# Fitting a nanobody to the helical face of a DUF1140 family protein

The site considered here, on a DUF1140 family protein, poses a problem of mixed chemistry. Its helices display acidic and basic side chains among aromatic and aliphatic ones, so a binder must cover nonpolar surface while compensating the charged groups it strips of water.

Target sequence: MTTTDKIVQDYQIKLLKIIFKEIDNLMTKKENADINANKLAENGNSVRTSAYWKSVGNAEFYIKEIYQKLSALAEIDRLFHWSDRLHQEQLKFVSKYPKVMEKYRQTNIAGQ

Starting nanobody: DVQLVESGGGSVQAGGSLRLSCAASGKTFSIRAMGWFRQAPGKEREGVAAGSVGGVTTYYADSVKGRFTVSLDNAENTVYLQMNSLKPEDTALYYCAAERDGFGNLDRPENYDYWGQGTQVTVSS

Structure prediction before any mutation:
């Protein structure tokens, strides 16, 4: 592997890690919104209040933002040459969010 | 921990209408999306219509757009499929499905965690 190849791969990995960090932050917000919605339903004897629906709506909003980040990831993947280093970084993220990455693999979500 | 029961299937002449219902029970507050799938003999199961419970995202198959409407009655934990202008090609076993995470493509059956047993819809010419 040439010095130029290593520099290009380092930059590609840096860009992927930025997008993965953004998705990680949005996943935390989505999970917190789900936890809040579930607590509201349990506290109300399964009655779904307006506060419950607001928390569900927040979770859905974060999902749409995650889809926008997955679309950006798809654009970057299209521009990059595949390498074992890039693959290993994606595998680390897949192990943390397998459902998110499986849905990314299933379909191109650009424009959603 | 979630059970789904479909109803409202039956036989109808082409051009007619049917309304399918799917009642959810159990830990229904954990559901984030619900939808309808169908399978005709010799064909793969396909997505028909689906929506997120907050209403932000919906899906309709191209073959049913403008004819079918999915709706959720969250107070009753029930999803409906209003099927208008029915065609013989709509003949299939219709399944209700539910999903816990709210992620992904609503048209893909592998993304759904809970399934009903199905209700038959038969459209005669």

Structures, and the effect of every mutation on binding, are computed rather than measured. Numbering is sequential along each chain and follows no antibody convention. All mutations are in the binder, and each candidate is made from and compared with the parent, the best design so far. Mutations carry forward only when a candidate becomes the parent.

## 1. R32S and D113N

In CDR1, R32 forms a salt bridge with target D34 and a hydrogen bond to target N38; D113 in CDR3 has no stable contact. The pair is predicted to reduce binding greatly. No reliable pose emerges. Losing the arginine's polar partners is a plausible cause, although D113N may contribute.

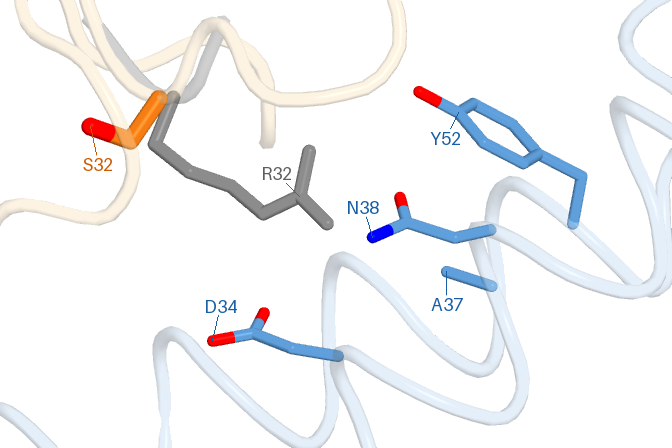
R32S is overlaid on the parent's pose, with the old side chain gray, the new one orange and target D34, A37, N38 and Y52 blue. These views use one predicted model apiece and draw its polar contacts as dashes; the description keeps to bonds found in a majority of the models.

## 2. V53Y

V53 in CDR2 rests against target W53. The modelled interaction suffers severely. The candidate cannot be placed with confidence, perhaps because a space suited to valine cannot hold a phenol ring.

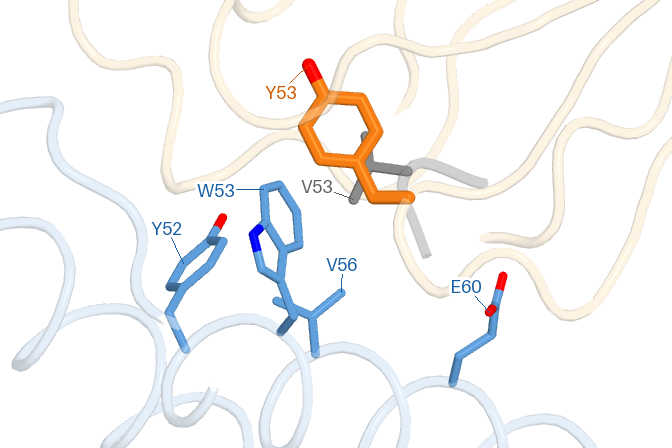
V53Y is shown with target Y52, W53, V56 and E60.

## 3. F29P and D101L

F29 in CDR1 lies against target A41, E42, R48 and Y52, with a backbone hydrogen bond to the last. D101 in CDR3 has a backbone hydrogen bond to target K30. Predicted binding worsens sharply, and the pose is uncertain. Proline removes both the aromatic ring and the amide hydrogen, which may matter, but its effect is not isolated.

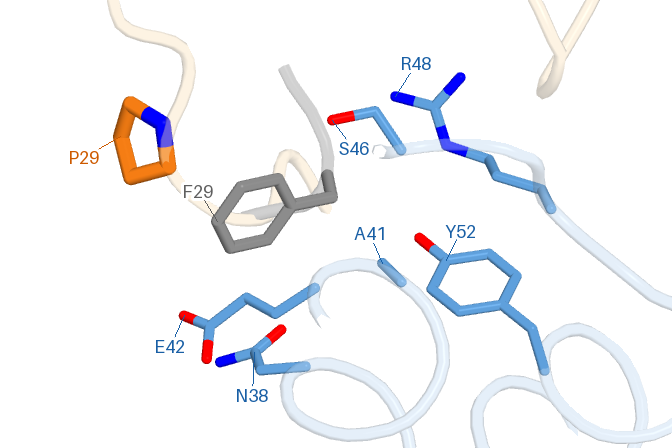
F29P is overlaid on the parent's pose near target A41, E42, R48 and Y52.

## 4. T28D and G55Y

T28 in CDR1 grazes target R48, and G55 in CDR2 grazes target E60. The computed verdict is detrimental. No dependable pose shows whether aspartate reaches the arginine or which mutation is responsible.

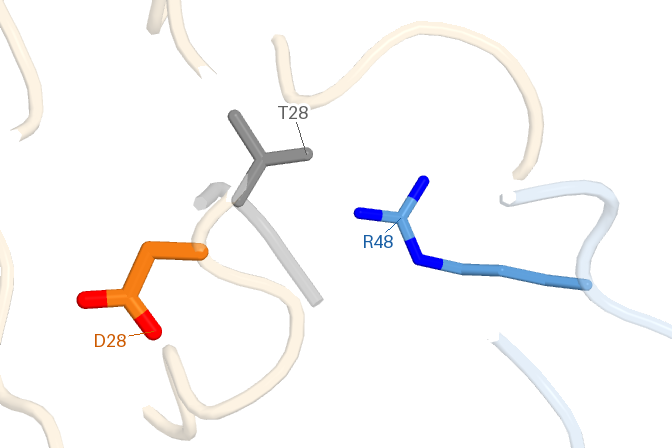
T28D is overlaid on the parent's pose beside target R48.

## 5. S52Y

S52 in CDR2 hydrogen-bonds to target E60. Tyrosine is expected to reduce binding substantially. The geometry is unresolved, but the much longer side chain probably carries its hydroxyl past the carboxylate and crowds the interface.

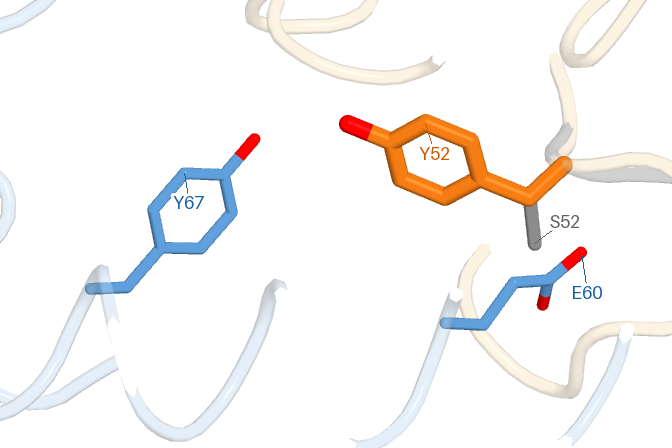
S52Y is overlaid on the parent's pose near target E60 and Y67.

## 6. T28Y

T28, at the fringe of target R48, now changes alone. The predicted interaction suffers. No clear pose results, and the threonine's marginal contact does not explain the loss.

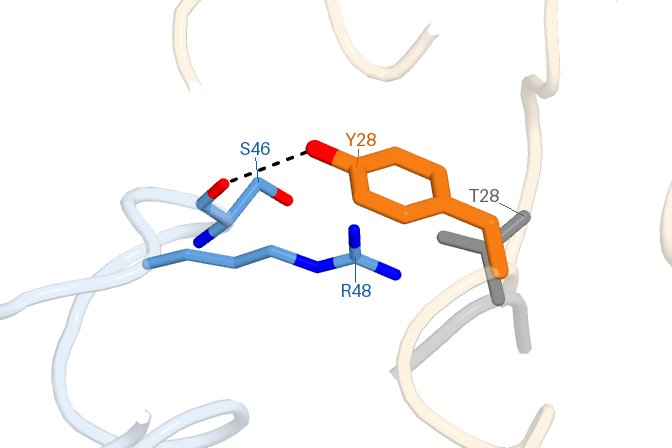
T28Y is shown with target S46 and R48.

## 7. G55S, E99N and D101T

G55 skims target E60, E99 in CDR3 skims target K103, and D101 has its backbone bond to target K30. Modelled binding worsens greatly. Without a reliable structure, the loss cannot be apportioned between replacing a flexible glycine and removing the acids.

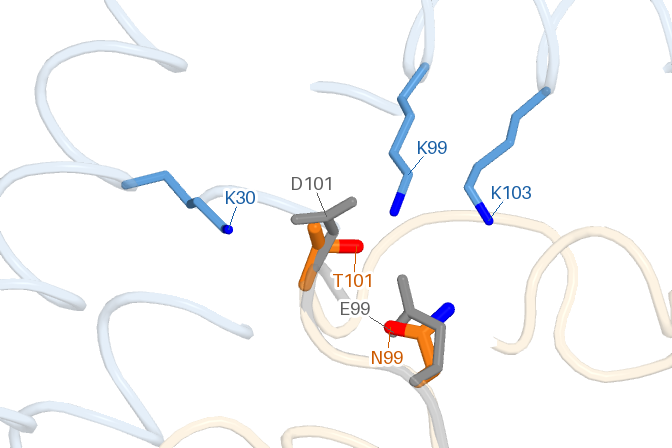
D101T and E99N are overlaid on the parent's pose near target K30, K99 and K103.

## 8. N105L and L106P

In CDR3, N105 lies against target T107, while L106 has no persistent partner. The computed verdict is beneficial, and this candidate becomes the parent. P106 now meets target Q106, whereas L105 makes no lasting contact. Proline may stiffen the loop in a useful shape, although neither mutation is tested alone.

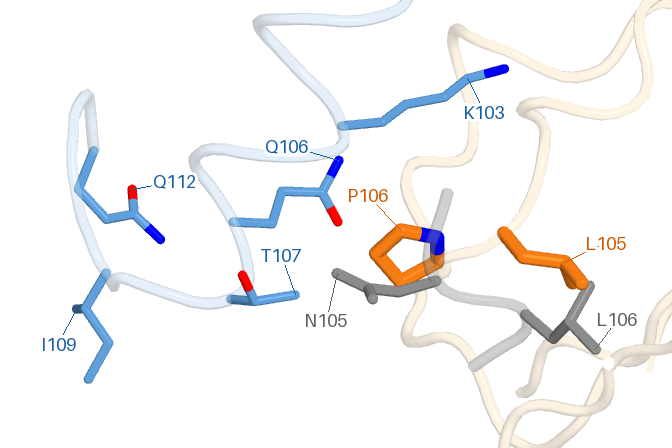
N105L and L106P are shown with target K103, Q106 and T107.

## 9. T28E and V56H

T28 still brushes target R48; V56 in CDR2 sits against target E60 and forms a backbone hydrogen bond with it. The mutations are predicted to reduce binding sharply. No trustworthy pose is found. Histidine may disturb the close fit around target E60, but the glutamate could also be responsible.

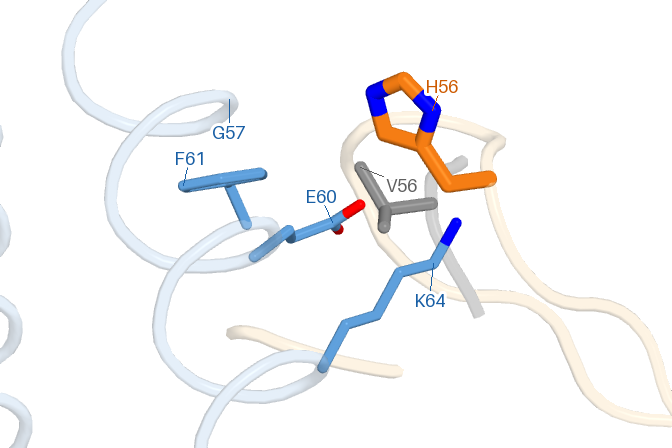
V56H is shown with target G57, E60, F61 and K64.

## 10. D101P

In this parent, D101 supplements its backbone bond to target K30 with salt bridges to target K99 and K103. The modelled interaction suffers heavily, leaving the pose undefined. Proline restricts the backbone and cannot donate a hydrogen bond, so it probably disrupts the link to target K30.

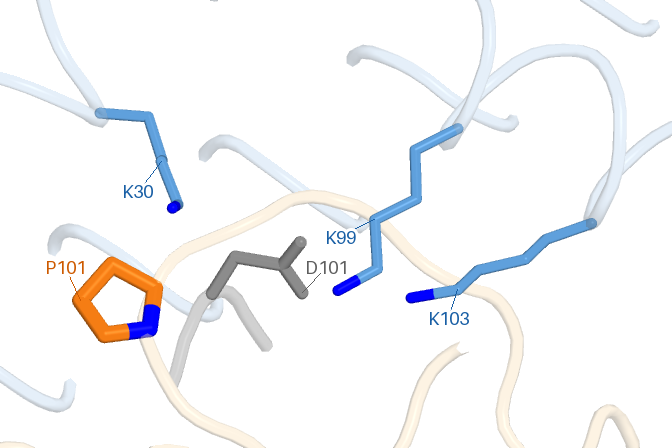
D101P is overlaid on the parent's pose near target K30, K99 and K103.

## 11. F29G, G55N and D101F

F29 contacts target N38, A41, E42, R48 and Y52. G55 now has a backbone bond to target E60, and D101 engages the target's lysines. Predicted binding worsens greatly, with no convincing pose. Removing one ring and introducing another among lysines could both be costly, as could replacing G55.

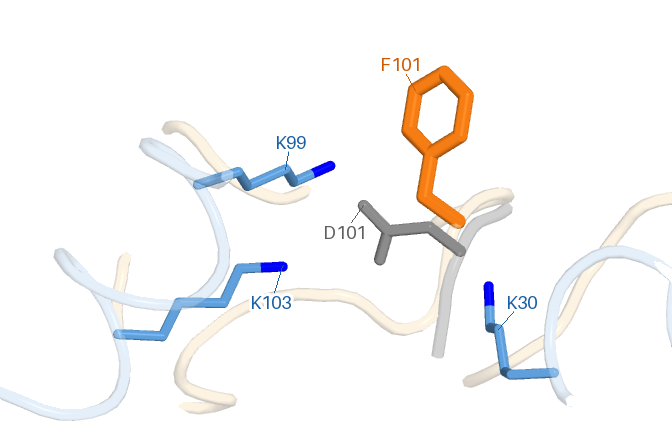
D101F is overlaid on the parent's pose near target K30, K99 and K103.

## 12. G55D

G55, with its backbone bond to target E60, changes alone. The computed verdict is strongly detrimental. The pose is uncertain, but repulsion between neighbouring carboxylates is a likely reason. Size alone seems insufficient, since candidate 4, with tyrosine here, loses less against its own parent.

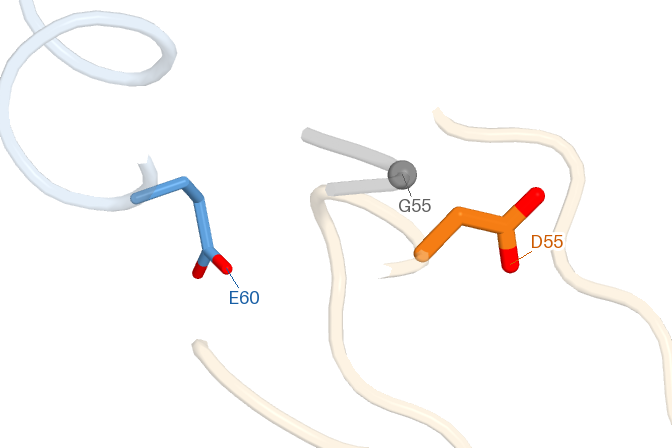
G55D is shown beside target E60.

## 13. F103T and R108Q

In CDR3, F103 nestles among target M27, K30, I63, I66, Y67 and V100, and R108 leans on target Q106. The pair is expected to reduce binding. T103 touches target K103 and makes a backbone bond to target Y67, while Q108 retains the arginine's contact. Binder F29 loses its packing with target N38, E42 and Y52. Threonine probably fills the largely nonpolar pocket poorly, though R108Q may share the cost.

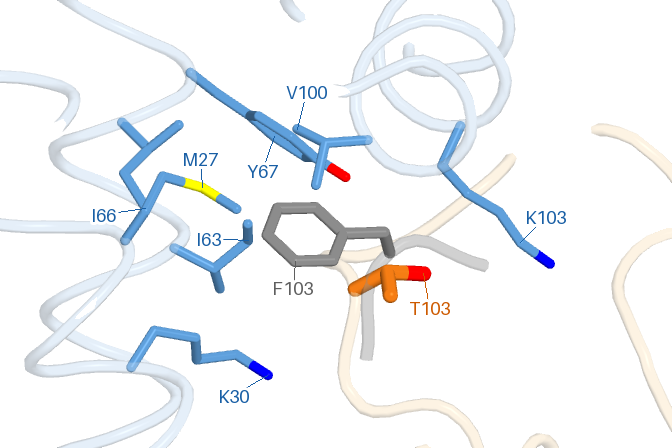
F103T is shown with target M27, K30, I63, I66, Y67, V100 and K103.

## 14. R32Y

R32 still pairs with target D34 and N38. The predicted interaction suffers severely, and no reliable pose remains. Tyrosine cannot form the salt bridge, so this isolated mutation suggests that arginine's charge and reach matter.

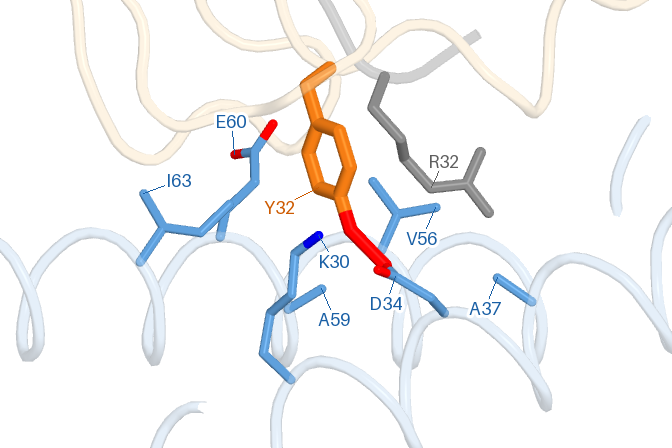
R32Y is shown with target K30, D34, A37, V56 and E60.

## 15. R32G, S52M and D107E

R32 bonds to target D34 and N38, S52 bonds to target E60, and D107 in CDR3 only brushes target Q106. Modelled binding worsens sharply. The pose is unresolved, but removing both polar side chains plausibly explains the loss, consistent with candidates 5 and 14.

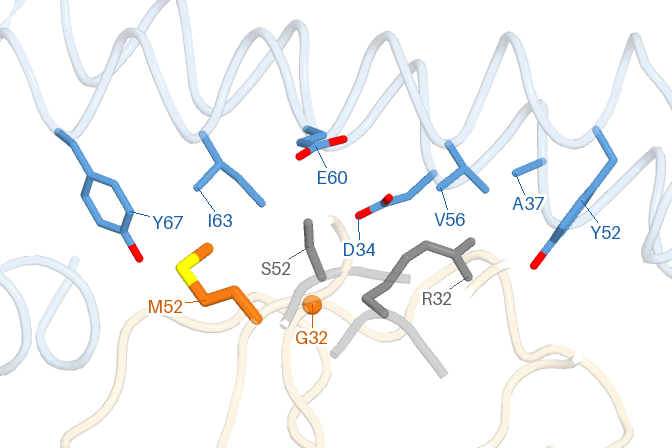
R32G and S52M are shown with target D34, A37, V56, E60 and Y67.

## 16. R108S

R108, which lies against target Q106, changes alone. The computed verdict is detrimental. Serine scarcely reaches that glutamine. New hydrogen bonds join binder T28 to target R48, and binder E110 and N111 to target Q106, but binder F29 loses the same packing as in candidate 13. Both candidates replace R108, suggesting that it helps orient the whole nanobody.

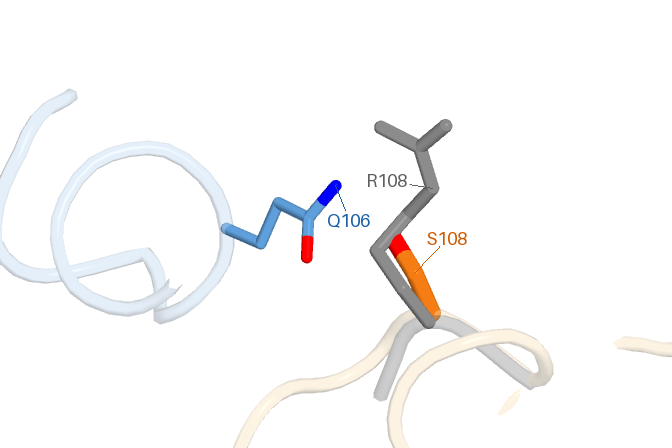
R108S is shown beside target Q106, with the parent overlaid on the new pose.

## 17. D101S

D101 holds its backbone bond to target K30 and its salt bridges to target K99 and K103. Serine is predicted to improve binding, and this candidate becomes the parent. The backbone bond survives without the salt bridges, and binder L105 replaces binder N111 against target K103. The charge therefore seems dispensable. A small polar residue may preserve the backbone geometry while costing less to desolvate; threonine appears only alongside other mutations and cannot test this.

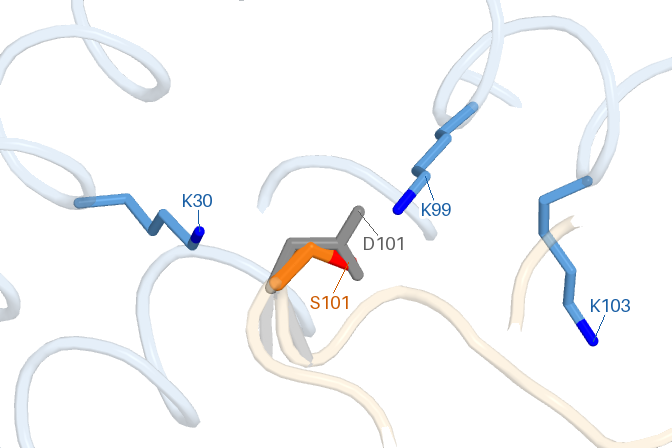
D101S is shown with target K30, K99 and K103.

## 18. F29Y, G54T and F103L

F29 contacts target N38, A41, E42, S46, R48 and Y52; G54 in CDR2 has a backbone bond to target E60; F103 occupies the pocket around target M27 and I63. The modelled interaction benefits, and all three mutations are retained.

Y29 keeps the ring's contacts and adds a hydrogen bond to target E42. T54 both touches and hydrogen-bonds to target E60, which loses its packing with binder S52 and its backbone bond with binder V56. L103 stays in the pocket without reaching target I66 or V100, and binder S101 gains a hydrogen bond to target K99. The added polar bonds may explain the gain, but no single mutation can be credited.

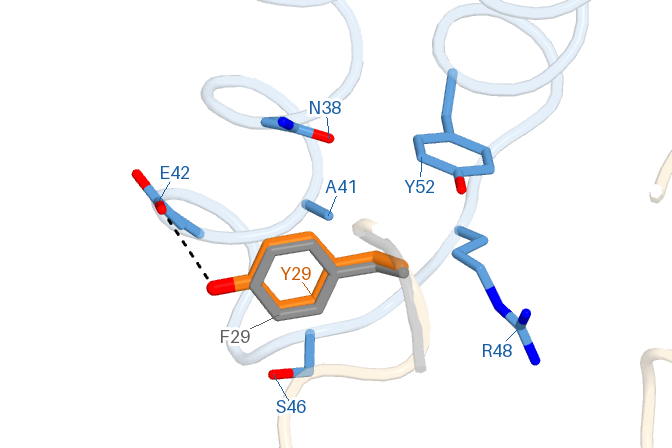
F29Y is shown with target N38, A41, E42, S46, R48 and Y52.

## What the target asks of a binder

Candidate 18 is the best design overall, with a confidently modelled interface and far better predicted binding than the start. It carries F29Y, G54T, D101S, F103L, N105L and L106P.

Final sequence: DVQLVESGGGSVQAGGSLRLSCAASGKTYSIRAMGWFRQAPGKEREGVAAGSVTGVTTYYADSVKGRFTVSLDNAENTVYLQMNSLKPEDTALYYCAAERSGLGLPDRPENYDYWGQGTQVTVSS

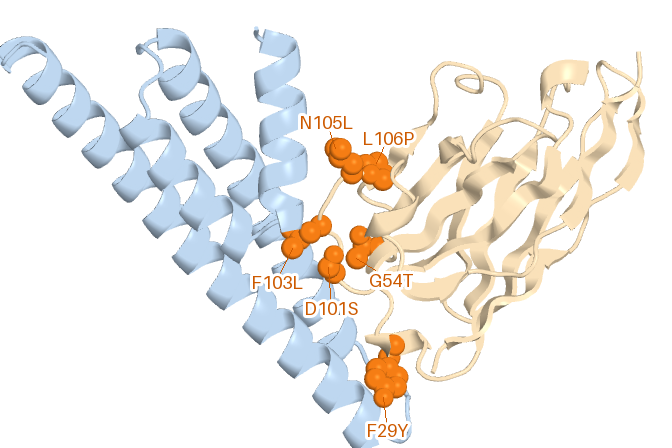
The final complex shows the target in pale blue and the binder in pale orange, with side chains that differ from the start as orange spheres.

The predictions favor two packing anchors on the binder: an aromatic ring at 29, where tyrosine also bonds to target E42, and a sizeable hydrophobic residue at 103, near target M27, I63 and Y67. Between them, they favor arginine at 32 for target D34 and N38, and a compact, uncharged CDR2, with valine at 53 against target W53 and small hydroxyl residues at 52 and 54 facing target E60. Framework N74 and N77 bond to target R48 but remain untested.

In CDR3, the models prefer serine at 101 with its backbone bond to target K30, the leucine and proline pair at 105 and 106, and arginine at 108. They disfavor tyrosine at 28, 32, 52 or 53, an acid at 55 beside target E60, and proline at 101. Additional hydrogen bonds or salt bridges do not by themselves ensure better predicted binding; the favored designs keep both anchors seated.